# Nanobody replacements at the surface of archaeal ribosomal protein S15

The target is the archaeal 30S ribosomal protein S15.

Target sequence: MARWKTGKRPSKGRRPPAQPQKRIKKLNESRQVHFKYDLSRILSETDLEEGQKNSLTASLLVISTRRGIAEAKEYLKGKVEDGVIDESLYDKITSLLDRYSKWR

Starting nanobody, numbered sequentially along the chain: QVQLQESGGGLVQAGGSLRLSCAASGRLSSNYDMAWFRQTPGKEREFVAAISSSGGSTLYADSVKGRLTISRGNAKNTVSLQMNVLKPDDTAVYYCAALDFSSGHIKVYWGQGTQVTVSS

Every structure and outcome described here is a computed prediction, and none rests on a binding measurement.

## The loops around the target's Arg66 and Arg67

The first candidate, Asp33Gln in CDR1, ranks far worse than the starting nanobody, which serves as the reference. Asp33 forms salt bridges with the target's Arg66 and Arg67, whereas the glutamine variant has no reliably predicted pose. An amide can accept hydrogen bonds but cannot offset the arginines' positive charge, which probably contributes to the loss.

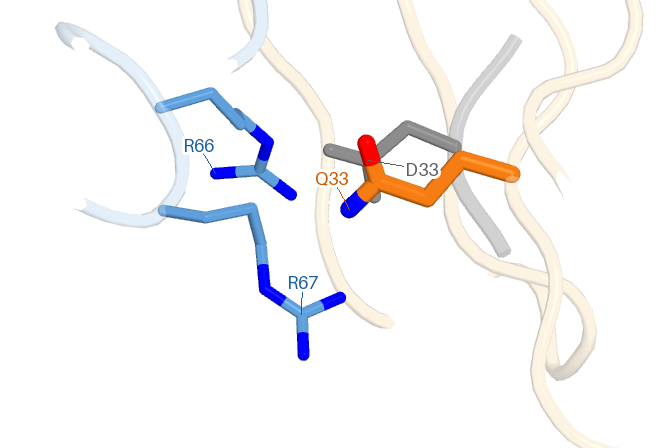
Asp33Gln beside Arg66 and Arg67, with the old side chain in gray, the new one in orange and the target's residues in blue. The close-ups each come from a single predicted structure, whose polar contacts are dashed; the text goes by what most predictions agree on, which may be fewer bonds.

Thr58Gln/Val108Leu also ranks far worse. In the reference, Thr58 in CDR2 only grazes the target's Arg66, while Val108 in CDR3 rests against its Ser59 and Tyr75. The variant cannot be placed with confidence. Leucine may fit poorly in the space valine occupies, but the effects of the two replacements cannot be separated.

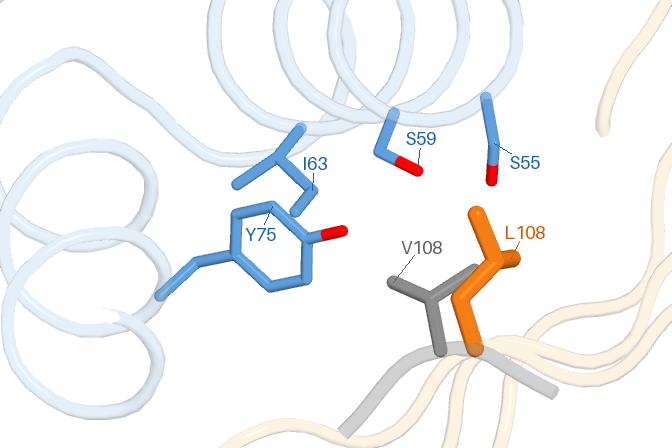
Val108Leu with the target's Ser55, Ser59, Ile63 and Tyr75.

With Asp33Glu, the ranking is essentially unchanged, and the reference stands. Glutamate keeps the salt bridges to the target's Arg66 and Arg67, and its longer chain also lies against Arg66. Since glutamine is nearly the same size, the contrast between them points to the value of negative charge.

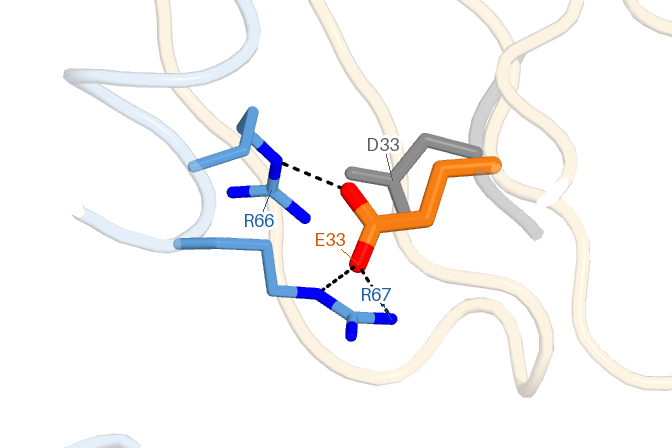
Asp33Glu with the target's Arg66 and Arg67.

The CDR3 pair Phe101Leu/Ile106Leu ranks far below the reference. Phe101 originally covers the target's Ile63, Arg67 and Glu71, and Ile106 meets its Glu71, Glu74 and Tyr75. No dependable pose emerges with the leucines. Both are hydrophobic, so shape may matter here, although either replacement could be responsible.

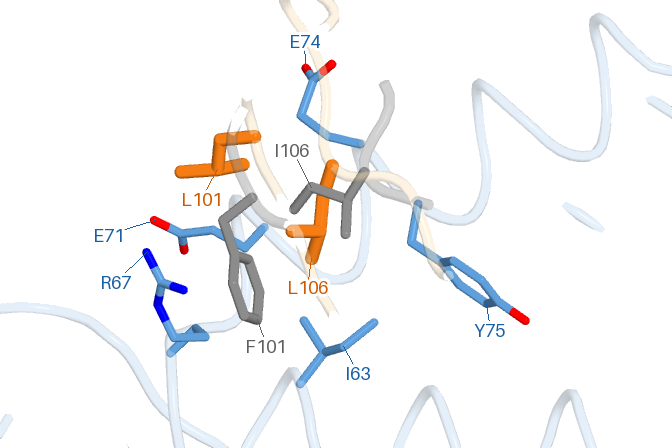
Phe101Leu/Ile106Leu among the target's Ile63, Arg67, Glu71, Glu74 and Tyr75.

Ala50Arg, in CDR2, ranks much worse. The alanine's methyl group sits against the target's Arg66, and the variant's placement is uncertain. A long, positively charged side chain would plausibly both crowd and repel that arginine.

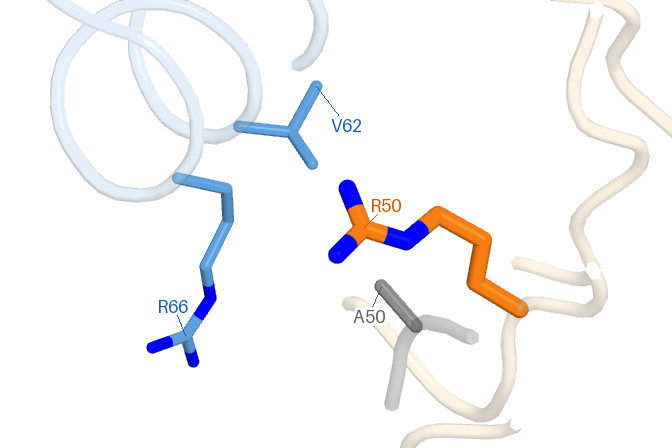
Ala50Arg near the target's Val62 and Arg66.

A far worse ranking also follows Asp33Thr. The aspartate's salt bridges to the target's Arg66 and Arg67 give way to a complex with no trustworthy pose. Threonine is compact and polar but neutral, which strengthens the inference that polarity cannot stand in for charge here.

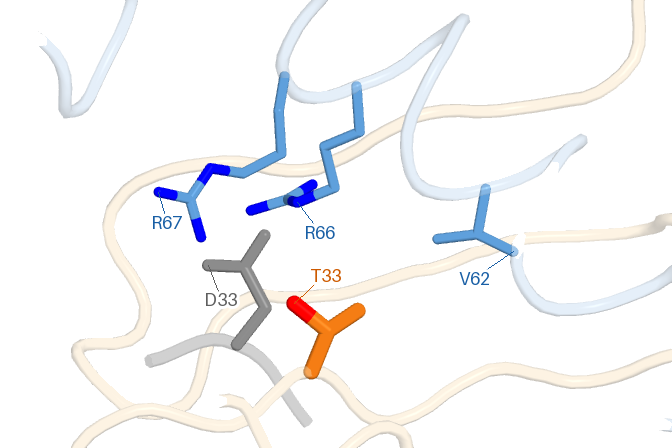
Asp33Thr with the target's Val62, Arg66 and Arg67.

Ser52Tyr ranks worse than the reference. The CDR2 serine hardly reaches the target's Arg66, whereas tyrosine presses against it. However, Arg66 loses its salt bridge with the nanobody's Asp33 and its contact with Ala50. The ring seems to gain its own contact at the expense of a more useful arrangement.

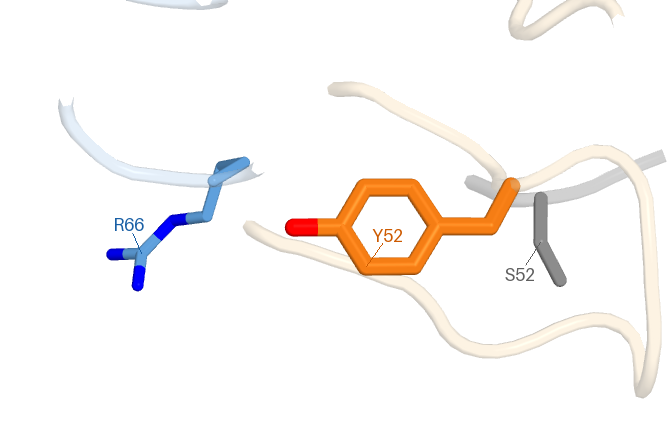
Ser52Tyr beside the target's Arg66.

Asn31Asp/Ser53Glu ranks better and becomes the reference. In CDR1, the hydrogen bond from Asn31 to the target's Arg67 becomes a salt bridge from Asp31. Position 53, in CDR2, has no persistent target contact as either serine or glutamate. The salt bridge is the more visible explanation, but a longer-range electrostatic contribution from Glu53 cannot be excluded.

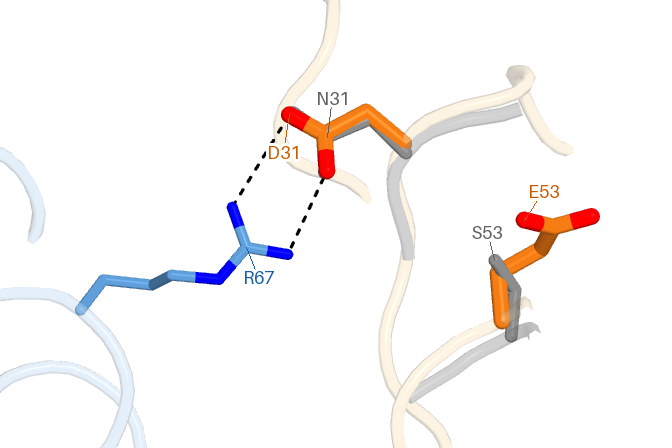
Asn31Asp/Ser53Glu with the target's Arg67.

## CDR3 and the neighbouring CDR1 and CDR2 contacts

Ile106Val ranks better still and is carried forward alongside Asp31 and Glu53. Valine, shorter by a methylene group, keeps isoleucine's contacts with the target's Glu71, Glu74 and Tyr75. The nanobody's His105 meanwhile loses its contact with the target's Gly78 and its hydrogen bond to Glu81. These changes do not explain the gain, though a smaller side chain may let the loop settle more easily.

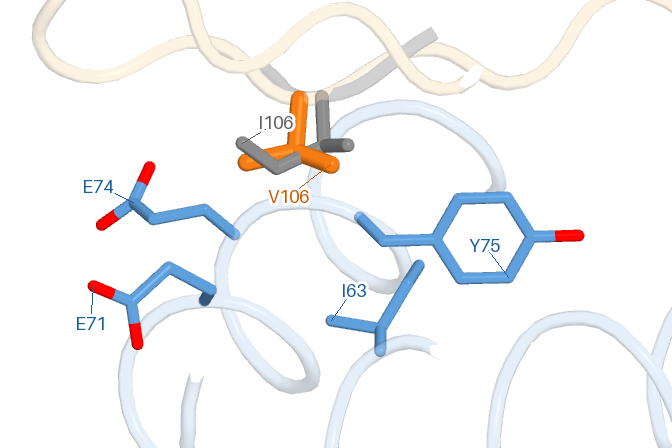
Ile106Val among the target's Ile63, Glu71, Glu74 and Tyr75.

On its own, Phe101Leu ranks far worse than this new reference. Phenylalanine spans the target's Ile63, Arg67 and Glu71, but leucine reaches only Arg67. The nanobody's Val106 picks up Ile63 and lets go of Glu74. The broad aromatic ring appears to cover a surface that leucine cannot, so this replacement may have been enough to account for the earlier double-leucine result.

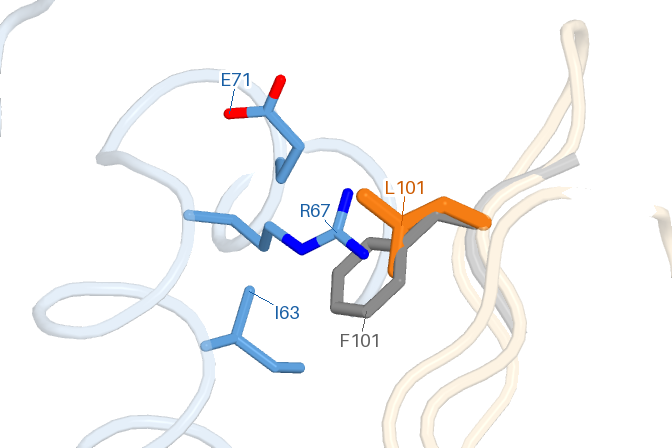
Phe101Leu with the target's Ile63, Arg67 and Glu71.

The candidate carrying Asp33Phe ranks worse. Its ring lies against the target's Val62 and Arg66 in place of the salt bridges, and the pose shifts. In the nanobody framework, Phe37 and Phe47 leave the target's Val62, with Phe47 moving to Leu61. Arg45 moves from the target's Ala58 to Asn54, and Glu44 gains a hydrogen bond to its Ser40. This new packing may explain why the penalty is milder than with glutamine or threonine, but it apparently does not make up for the missing charge.

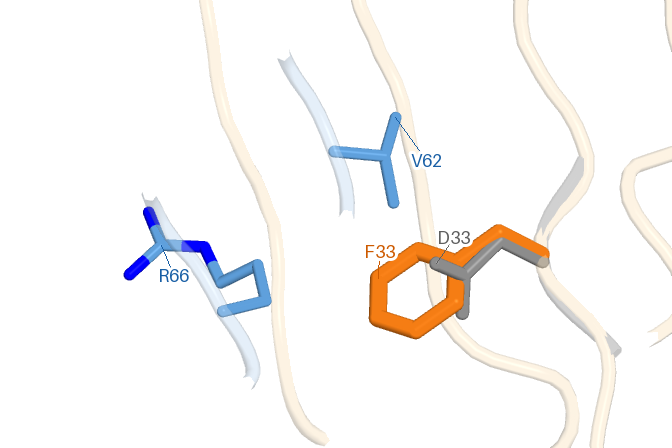
Asp33Phe near the target's Val62 and Arg66, with the old nanobody overlaid on the new pose.

For Val108Asn, the ranking is far worse. Valine nestles against the target's Ser59 and Tyr75; asparagine still touches Tyr75 and forms a hydrogen bond to Ser59. The nanobody's His105 regains its hydrogen bond to the target's Glu81, but Lys107 loses its salt bridge to Asp82, and Trp110 loses contact with Ala58. The site seems to prefer a compact nonpolar group, even when a polar one finds a partner.

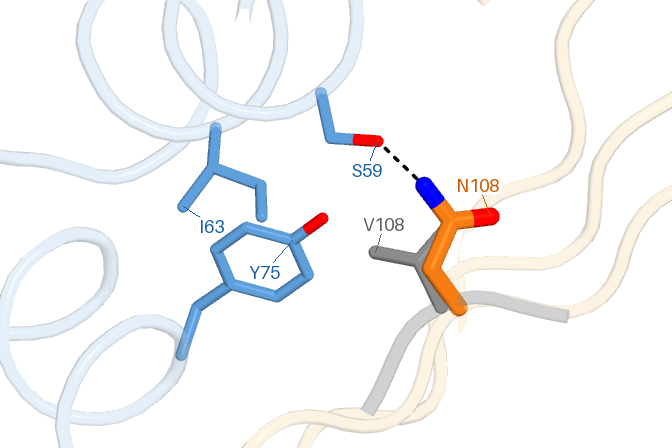
Val108Asn with the target's Ser59, Ile63 and Tyr75.

Ser57Tyr/Lys107Val likewise ranks far worse. In the reference, Ser57 in CDR2 hydrogen-bonds to the target's Arg66, and Lys107 in CDR3 pairs with its Asp82. The variant yields no convincing pose. Added bulk beside the arginine and removal of the lysine's charge are both possible causes.

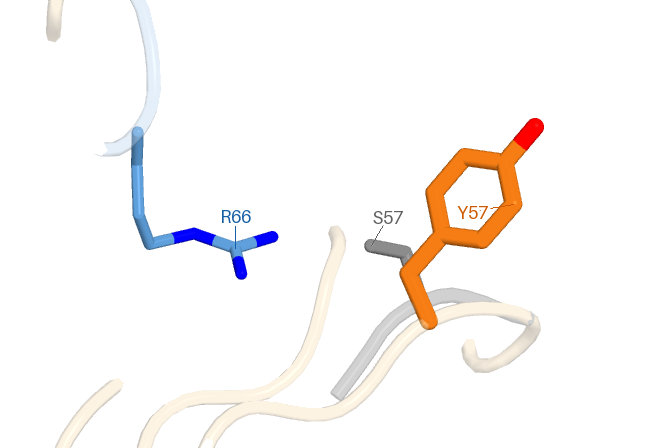
Ser57Tyr beside the target's Arg66, with the variant overlaid on the earlier design's pose.

Phe101Lys ranks worse, though by less than the leucine variant does. Lysine lies along the target's Glu71 and forms a salt bridge with it, but gives up the ring's contacts with Ile63 and Arg67. Elsewhere, the nanobody's Val108 gains contact with Ile63, and Lys107 loses its salt bridge to the target's Asp82. Charge pairing appears to compensate only partly for aromatic coverage.

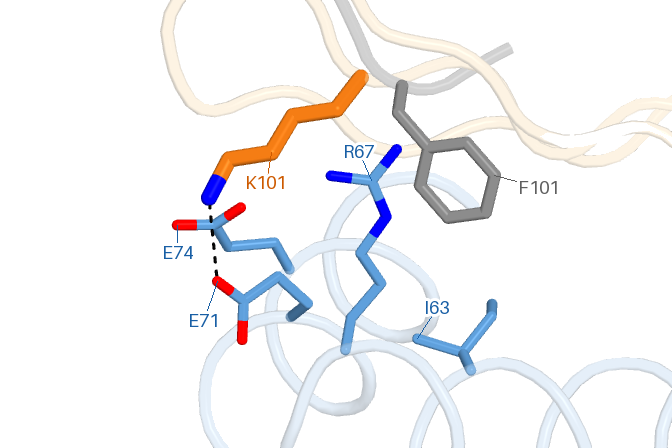
Phe101Lys among the target's Ile63, Arg67, Glu71 and Glu74.

Asp33Glu, now made in the design containing Asp31, Glu53 and Val106, ranks better and becomes the reference. As before, glutamate preserves the salt bridges to the target's Arg66 and Arg67 and adds packing against Arg66. This time the nanobody's Val106 and Val108 also reach the target's Ile63. Closer seating of CDR3 may be why a replacement that made no difference in the starting sequence helps in this one.

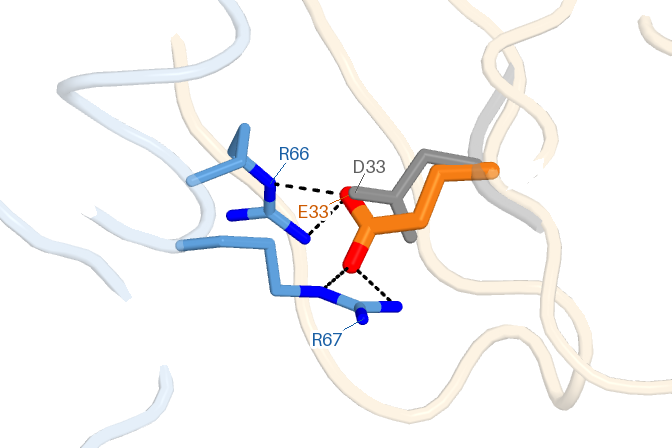
Asp33Glu with the target's Arg66 and Arg67, the old nanobody overlaid on the new pose.

Restoring two starting residues, Asp31Asn/Val106Ile ranks worse. The salt bridge to the target's Arg67 reverts to a hydrogen bond. Isoleucine keeps the contacts with the target's Glu71, Glu74 and Tyr75, but neither it nor the nanobody's Leu99 now touches Ile63. The result agrees with the earlier gains, without showing how much each position contributes.

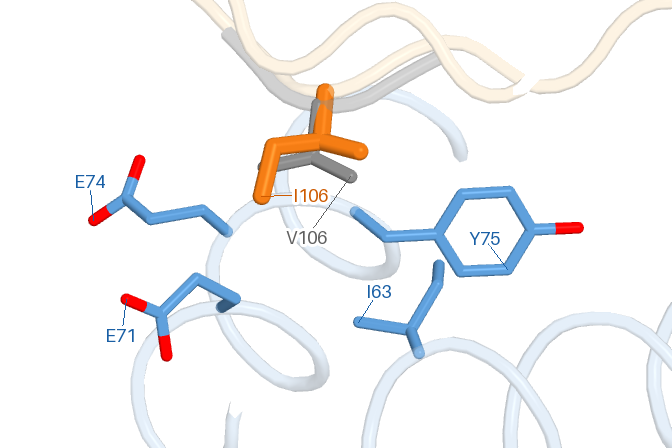
Val106Ile among the target's Ile63, Glu71, Glu74 and Tyr75.

The CDR2 candidate Ser57Tyr/Leu59Pro ranks worse than the reference. Tyrosine lies against the target's Arg66 and hydrogen-bonds to it, but the backbone hydrogen bond seen with serine disappears. Proline touches Arg66 without reaching Thr65, as leucine does. The nanobody's Glu33 also stops packing against Arg66, and Leu99 leaves the target's Ile63. Tyrosine's bulk or proline's constrained backbone could each disturb the fit.

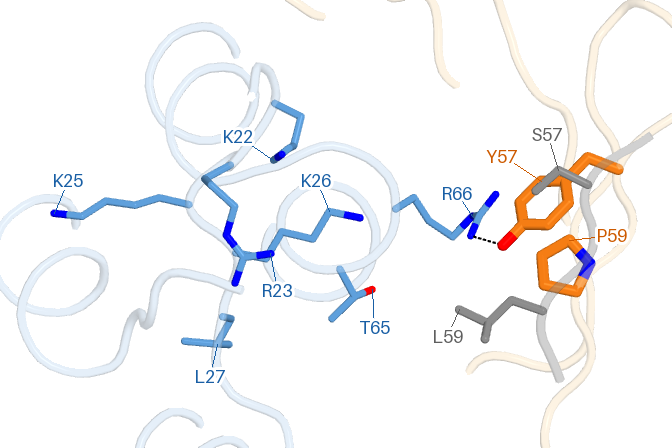
Ser57Tyr/Leu59Pro with the target's Thr65, Arg66, Lys22, Arg23 and Lys25 to Leu27.

## The interface as a whole

The best design is Asn31Asp/Asp33Glu/Ser53Glu/Ile106Val. It ranks far better than the starting nanobody, and its interface is predicted with confidence.

Final sequence: QVQLQESGGGLVQAGGSLRLSCAASGRLSSDYEMAWFRQTPGKEREFVAAISESGGSTLYADSVKGRLTISRGNAKNTVSLQMNVLKPDDTAVYYCAALDFSSGHVKVYWGQGTQVTVSS

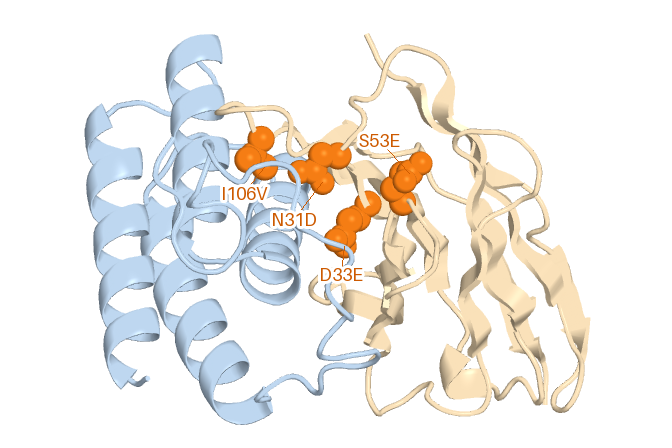
The final complex, with the target in pale blue, the nanobody in pale orange and side chains that differ from the start as orange spheres.

The predictions favor negative charge facing the target's Arg66 and Arg67. The nanobody supplies it with aspartate at position 31, tested only alongside other replacements, and an acid at 33, preferably glutamate in the final context. Around Arg66, they favor keeping the small Ala50, Ser52 and Ser57, together with Leu59.

Along the target's helical surface from Ser59 through Ile63 to Tyr75, they favor closely fitted nonpolar side chains in CDR3: an aromatic ring at 101 and valines at 106 and 108, next to Leu99. The framework completes the modelled interface through residues that were never varied. Phe37, Arg45, Phe47 and Trp110 cover the target's Ser55, Ala58 and Val62, while Glu44 pairs with its Lys36.

The changes to avoid, on these predictions, are a neutral residue at nanobody position 33, arginine at 50, a bulky ring at 52, loss of the ring at 101 and a polar amide at 108. A new hydrogen bond or salt bridge is not favored when it costs the surrounding fit.